Client: Which surface of the target, a dihydrofolate reductase from an uncultured bacterium, does this minibinder cover?

Consultant: It covers a glycine-rich loop, neighbouring helical stretches and the edge of another loop, using mainly its own second and third helices. Every structure and binding effect I describe is computed, not measured.

Client: Here is the target: MISFIVAITKNHVMARDGGLPWHLKTDKEYYRAKANGHIVVMGSTTFEQVGTSITNREIIVLTRDSSYHPDGVTVAHSIQEALPKTDEEVMVLGGGQVFAAALPYADRMYITEIDAELQGDVFFPQFNRDEWREVSREHHRKDADNEYDFDFVVYDRTK

And the starting binder: SEIEELFEEAARYLPPEDVRRMRRAYGFGRQMYEDDEEEFRRWLPFFLRHYRRVIRRRIAELQ

Backbone model:
């Protein structure tokens, strides 16, 4: 089972200038909780951002760089190599190019939909909404720890 | 500080593009983990170790 986890704004922004253009403590906790205990797949940029503590399971880094061999990870050079054949849920953590490459194989998306339009330089790829069904939505109001309203949304592929 | 010294060394040896990538990774990692002391204590040593290795490899290439 191939799952995505990502937070996006109304205008599909994931990041700006090497960071998040929002502060949402509850989403950071959700992201880490969804990743931990799972095999994770990510690009080298995302790996350098989140490190080895993001999961206690195998980390697979997808990169074109044949000299990229960090300790404690499996390196893959194609999406076919990066997606393990397993009955377990595999979490794709990004970035944008990895999401785009993995999208044809994804079964589930955990999307945090942030109720804001913000400037950014990394975007979540376009996807065909007719192929996906919203199966849950949990609303969260802004508060002292969370700058914006947001929803935890789960989408399943309808096939 | 240890992180300041690392960035100064990176600026001396790494291409500007790689320094920007390193700064982005640090910024994102701080945002991800700074609200949880235990998570930050696990993440920061990873970041330092990873980029020390990148810098050492670059220095060896220049010799």
């Amino acid at each position: 089972m191939i799952s995505f986890i990502v937070a996006i704004t109304k205008n599909h922004v994931m990041a700006r200038d090497g960071g998040l253009p929002w502060h949402l403590k509850t989403d950071k906790e959700y992201y880490r909780a969804k990743a931990n205990g799972h095999i994770v797949v990510m690009g080298s940029t995302t790996f350098e951002q989140v490190g080895t503590s993001i999961t206690n399971r195998e980390i697979i880094v997808l990169t074109r760089d044949s000299s990229y061999h960090p300790d404690g990870v499996t390196v893959a050079h194609s999406i076919q190599e990066a997606l393990p054949k397993t009955d377990e849920e595999v979490m794709v953590l990004g970035g944008g190019q990895v999401f785009a490459a993995a999208l044809p194989y994804a079964d589930r998306m955990y999307i945090t939909e942030i109720d804001a339009e913000l400037q950014g330089d990394v975007f979540f790829p376009q996807f065909n909404r007719d192929e996906w069904r919203e199966v849950s939505r949990e609303h969260h109001r802004k508060d002292a720890d969370n700058e914006y309203d947001f929803d935890f949304v789960v989408y399943d592929r309808t096939k | 500080s240890e992180i300041e010294e690392l960035f100064e060394e990176a600026a001396r040896y790494l291409p500007p593009e790689d320094v920007r990538r390193m700064r982005r990774a640090y910024g994102f990692g701080r945002q991800m983990y700074e609200d949880d002391e235990e998570e930050f204590r696990r993440w920061l040593p990873f970041f330092l170790r990873h980029y020390r290795r990148v810098i050492r490899r670059r220095i060896a290439e220049l010799q």

Each step edits the template, the best binder so far. What happens with Tyr33→Leu and Arg57→His?

Consultant: Predicted binding is much weaker, with no reliable pose. On helix 2, Tyr33 lies against the target's Arg32 and Val50 and hydrogen-bonds to the Val50 backbone, which leucine's side chain cannot do. Arg57, on helix 3, only grazes the target, so I suspect the tyrosine matters more.

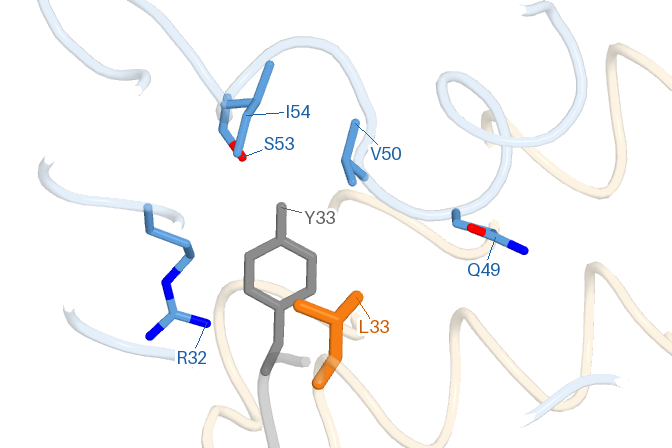
Tyr33→Leu near the target's Arg32 and Val50, with the old side chain gray, the new one orange and target residues blue. Each close-up shows one of several predicted models, with close polar atoms joined by dashes; the text goes by what most predictions agree on, which may be fewer bonds.

Client: And Ala25→His with Trp43→Asn?

Consultant: The pair is predicted to be strongly deleterious. His25, on helix 2, keeps alanine's contacts and adds a hydrogen bond to the target's Thr45. On helix 3, position 43 trades contacts with the target's Gln49 and Val50 for hydrogen bonds to Thr52 and Ser53. The binder's Arg21 and Arg24 lose their partners, and the new polar contacts apparently do not compensate.

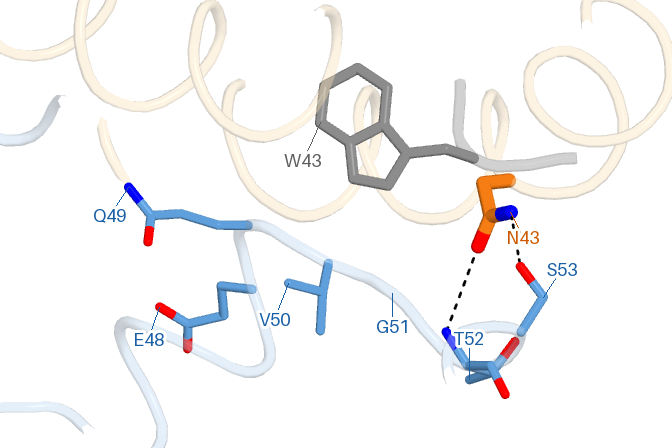
Trp43→Asn near the target's Gln49, Val50, Thr52 and Ser53.

Client: What about Arg24→Tyr and Trp43→Thr?

Consultant: Predicted binding falls sharply, and the binder cannot be placed with confidence. Arg24, on helix 2, rests against the target's Gly18, while Trp43 covers Val50 and bonds to the Gln49 backbone. Threonine is probably too short to do the same.

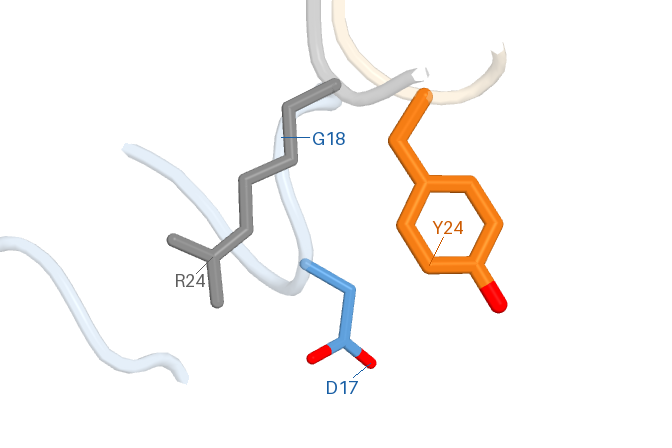
Arg24→Tyr beside the target's Asp17 and Gly18.

Client: Next are Arg24→Asn, Phe28→Thr, Met32→Gln and Arg53→Asn.

Consultant: They are predicted to be highly deleterious, leaving no dependable pose. On helix 2, Phe28 covers the target's Gly18, Gly19, Leu20 and Gln49, and Met32 meets its Lys28 and Tyr31. Polar replacements may bury these surfaces poorly. Helix 3 also gives up Arg53's salt bridge to the target's Asp71.

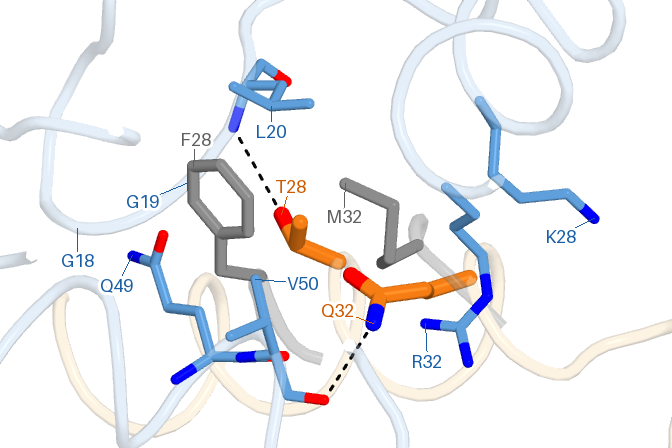
Phe28→Thr and Met32→Gln near the target's Gly18, Leu20 and Lys28.

Client: How do Arg24→His, Ala25→Ser, Gln31→Val and Asp36→Glu fare?

Consultant: Predicted binding is far weaker, and the placement is uncertain. Gln31, on helix 2, hydrogen-bonds to the target's Leu20 backbone, which valine's side chain cannot. Ala25 fits against the target's Glu48 and Gln49, whereas loop residue Asp36 hardly makes contact. No single edit can be blamed.

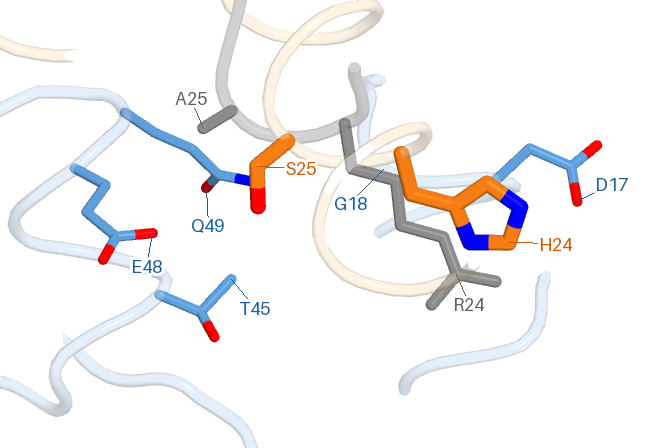
Arg24→His and Ala25→Ser near the target's Gly18, Glu48 and Gln49.

Client: Take Arg24→Asp, Tyr33→Glu, Arg42→Met and Phe47→Tyr.

Consultant: This set is predicted to be severely deleterious, with no trustworthy pose. Arg42 and Phe47, on helix 3, merely brush the target. More plausible causes are the loss of the ring over the target's Val50 and a new acid near its Asp17.

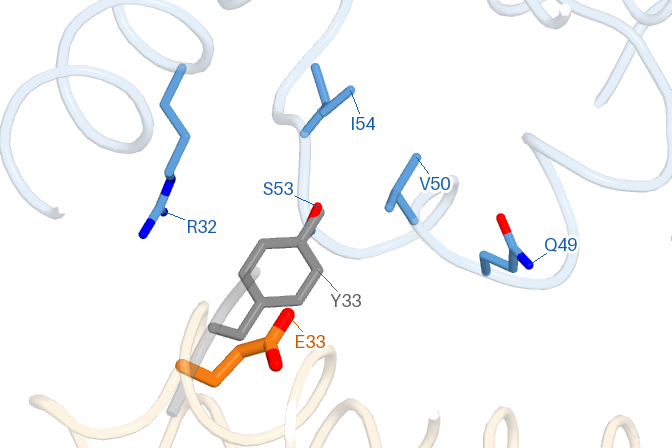
Tyr33→Glu beside the target's Arg32 and Val50.

Client: And Phe28→Asp with Phe46→Leu?

Consultant: Predicted binding is much weaker, and no convincing pose emerges. Phe46, on helix 3, spreads over the target's Phe47, Glu48, Gly51 and Thr52. Leucine offers less surface, while aspartate at 28 brings a charge where a ring covered the glycine-rich loop. Either could be costly.

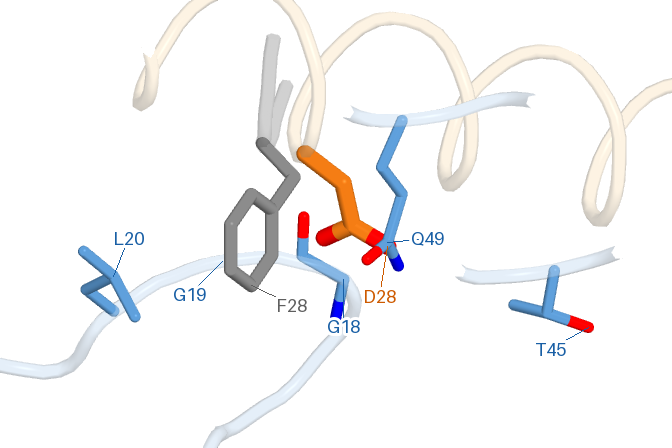
Phe28→Asp, with the variant laid onto the earlier design's pose, near the target's Gly18, Leu20 and Gln49.

Client: What of Phe28→Tyr and Tyr51→Phe?

Consultant: Together they are predicted to be beneficial, and this becomes the template. Tyr28 covers the same target residues as phenylalanine, though the backbone hydrogen bond to Gly18 goes. On helix 3, Phe51 packs against the target's Glu48 instead of hydrogen-bonding to it. Both rings survive, but the contacts do not explain the gain.

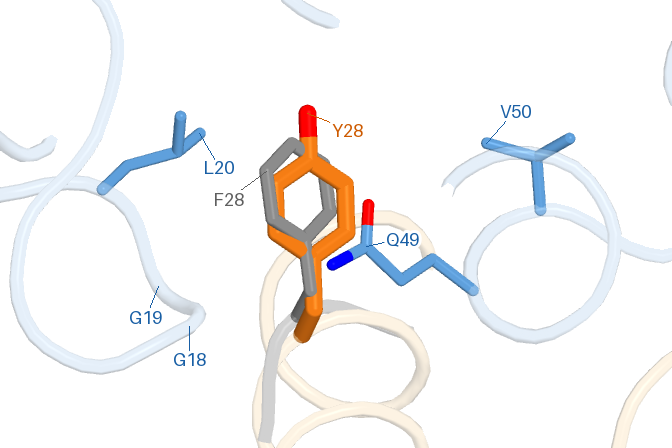
Phe28→Tyr beside the target's Gly18, Gly19, Leu20 and Gln49.

Client: Now Ala25→Lys, Gln31→Met, Tyr33→Gln and Asp35→Gln?

Consultant: Predicted binding drops steeply, with no credible pose. The binder loses the side chains that bond to the target's Leu20 and Val50 backbones, plus loop residue Asp35's salt bridge to the target's Lys28. Lysine may also crowd the space alanine occupied.

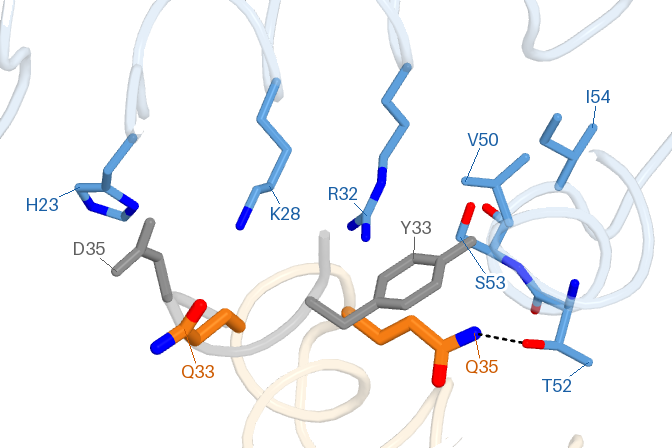
Tyr33→Gln and Asp35→Gln near the target's Lys28, Arg32 and Val50.

Client: How about Met32→Leu and Trp43→Tyr?

Consultant: The combination is predicted to be strongly deleterious, and its pose is unresolved. Met32 was lying against the target's Lys28 and Tyr31, and Trp43 was bonding to the Gln49 backbone. Both replacements are chemically mild, and the contacts leave so large a loss unexplained.

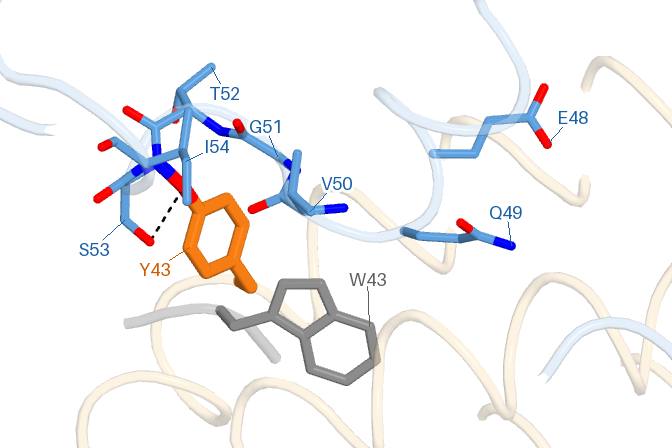
Trp43→Tyr near the target's Glu48, Gln49 and Val50.

Client: Then Tyr28→Phe, Met32→Leu, Pro45→Arg and Arg53→Gln?

Consultant: Predicted binding is stronger, and all four enter the template. Phe28 keeps the ring's contacts. Leu32 leaves the target's Lys28 and packs against Tyr31, Arg32 and Val50, a fitting place for a nonpolar side chain. Gln53 holds the target's Asp71 by a hydrogen bond instead of a salt bridge, but loses His69. Arg45 makes no lasting contact, though removing proline may steady helix 3. Leu32 was also in the previous step, so its surroundings seem to matter.

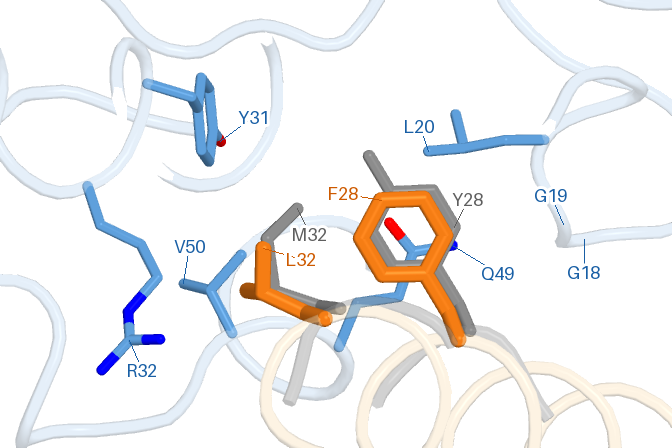
Tyr28→Phe and Met32→Leu near the target's Leu20, Tyr31, Arg32 and Val50.

Client: What do Phe28→Ser and Phe51→Arg do?

Consultant: They are predicted to be very deleterious. Ser28 hydrogen-bonds to the target's Gly18 and Gly19 backbones, and Arg51 forms a salt bridge with its Glu48. But the binder shifts, and its Arg21, Arg24 and Ala25 lose contacts. Polar bonds seem a poor exchange for the rings' packing.

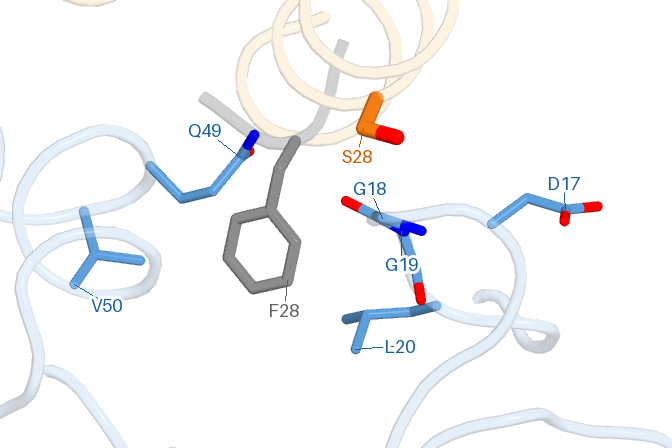
Phe28→Ser beside the target's Gly18, Gly19 and Leu20.

Client: Consider Gly29→Asn, Leu32→Phe, Glu34→Ile and Asp36→His.

Consultant: Predicted binding is far weaker, without a reliable pose. Gly29, on helix 2, just touches the target's Gln49, so a side chain there may not fit. The loop loses two acids, including Glu34, which pairs with the target's Lys28. The larger ring at 32 cannot be judged separately.

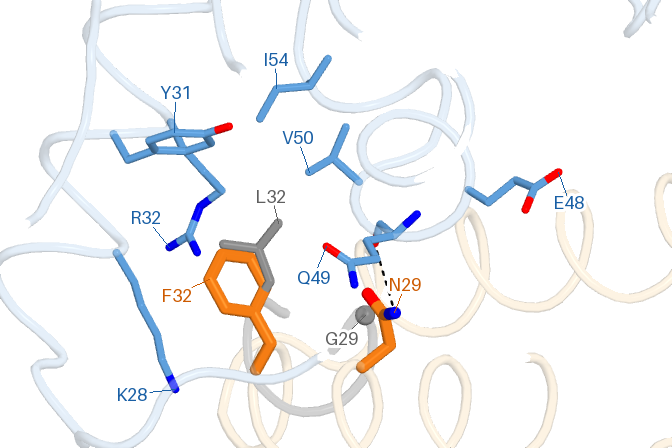
Leu32→Phe and Gly29→Asn near the target's Tyr31, Gln49 and Val50.

Client: And Arg21→Lys, Arg24→Tyr, Gly29→Lys and Gln53→Phe?

Consultant: These are predicted to be heavily deleterious, and the binder finds no clear placement. On helix 2, Arg21 pairs with the target's Glu48, and Arg24 lies along Asp17 and Gly18. Both arginines go, position 29 gains bulk, and phenylalanine cannot replace Gln53's hydrogen bond to the target's Asp71.

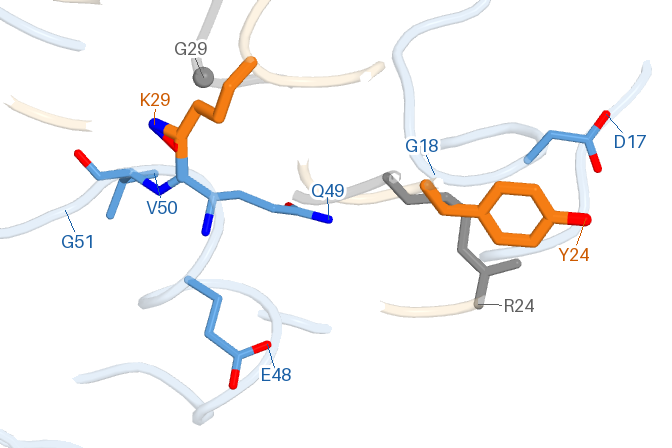
Arg24→Tyr and Gly29→Lys near the target's Asp17, Gly18 and Gln49.

Client: What about Arg42→Met, Trp43→Phe, His50→Val and Arg57→His?

Consultant: Predicted binding is much weaker. Phe43 rests on the target's Gln49 and Val50 but lacks tryptophan's hydrogen bond. On helix 3, His50 had bonded to the target's Glu48 and touched Tyr68, whereas valine makes no steady contact. The binder's Gln53 also releases Asp71. Positions 42 and 57 change little, so the lost polar contacts are the likelier cause.

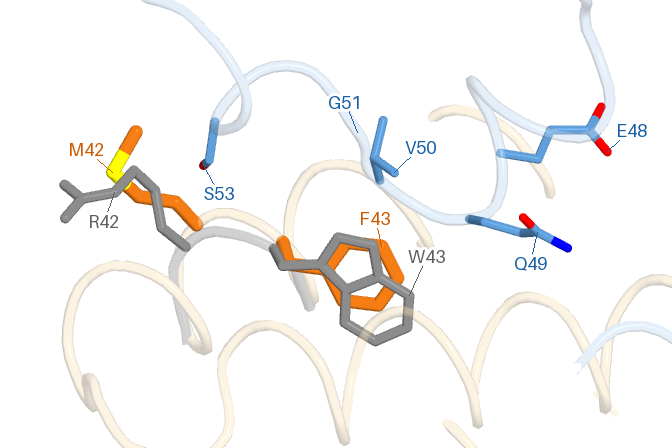
Trp43→Phe and Arg42→Met near the target's Gln49, Val50 and Ser53.

Client: How do Leu32→Phe and Trp43→Tyr fare?

Consultant: The pair is predicted to be beneficial and joins the template. Phe32 keeps leucine's contacts and also reaches the target's Lys28 and Ile54. Tyr43 bonds to the target's Glu48 backbone and lies across Gln49, Val50 and Gly51. The binder's Glu34 and Glu39 gain hydrogen bonds, while Arg21 loses its salt bridge. Broader packing may explain the gain, but each new residue has appeared in a losing combination, so neither earns sole credit.

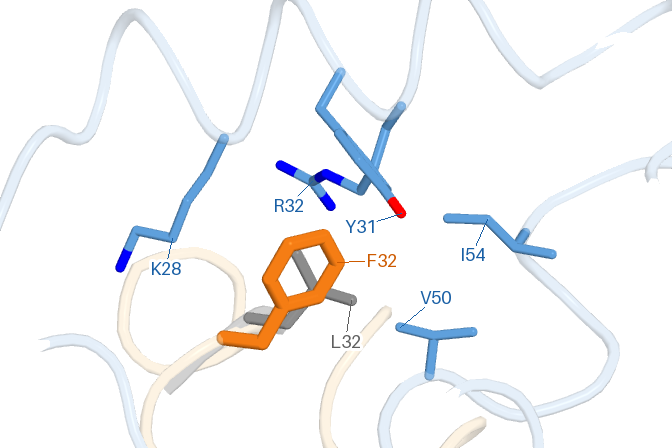
Leu32→Phe among the target's Lys28, Tyr31, Arg32, Val50 and Ile54.

Client: And Phe28→Asp with Arg57→Tyr?

Consultant: Predicted binding is far weaker. Asp28 touches only the target's Gly18, and the binder's Gln31 loses its hold on Leu20. Tyr57 packs against the target's Ser67 and His69 but lacks arginine's hydrogen bond to the His69 backbone. Losing the ring at 28 probably dominates.

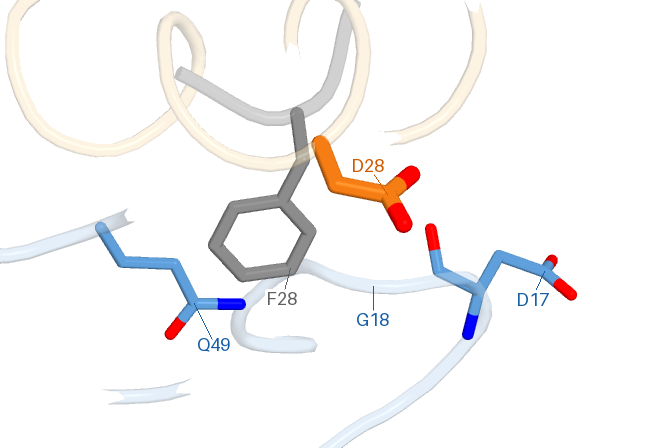
Phe28→Asp, with the old binder laid onto the new pose, near the target's Asp17, Gly18 and Gln49.

Client: Which design comes out best?

Consultant: The template carrying Met32→Phe, Trp43→Tyr, Pro45→Arg, Tyr51→Phe and Arg53→Gln. Its predicted binding is much stronger than the starting binder's, and its interface is modelled with confidence.

Its sequence is: SEIEELFEEAARYLPPEDVRRMRRAYGFGRQFYEDDEEEFRRYLRFFLRHFRQVIRRRIAELQ

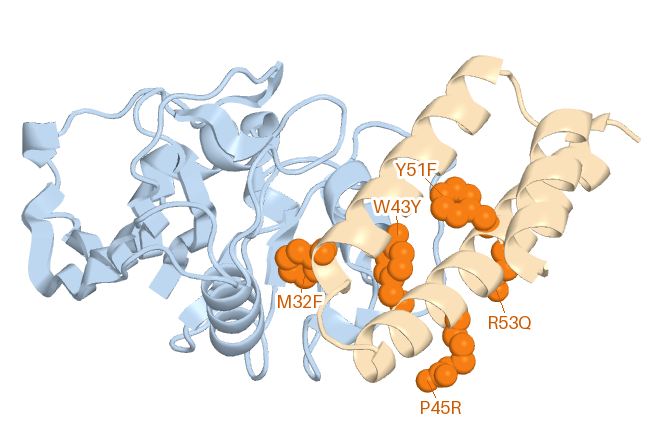
The whole final complex, with the target pale blue, the binder pale orange and side chains that differ from the start as orange spheres.

Client: So what does this target want from a binder?

Consultant: The predictions favor broad aromatic packing backed by hydrogen bonds to the target's backbone. Binder position 28 wants phenylalanine or tyrosine over the glycine-rich loop. Around the target's Val50, they favor a large nonpolar residue at 32, Tyr33, and a ring that can donate a hydrogen bond at 43, with Phe46 and Phe51 against the target's Glu48.

At the edges, they favor keeping the binder's Arg24, Gln31 and His50, loop acids facing the target's Lys28 and Arg32, and a hydrogen-bond donor at 53 for its Asp71. They disfavor small polar or charged replacements for the rings, and added bulk at binder positions 25 and 29. Every step combines edits, so these preferences are inferences, and an edit is best judged together with its neighbours.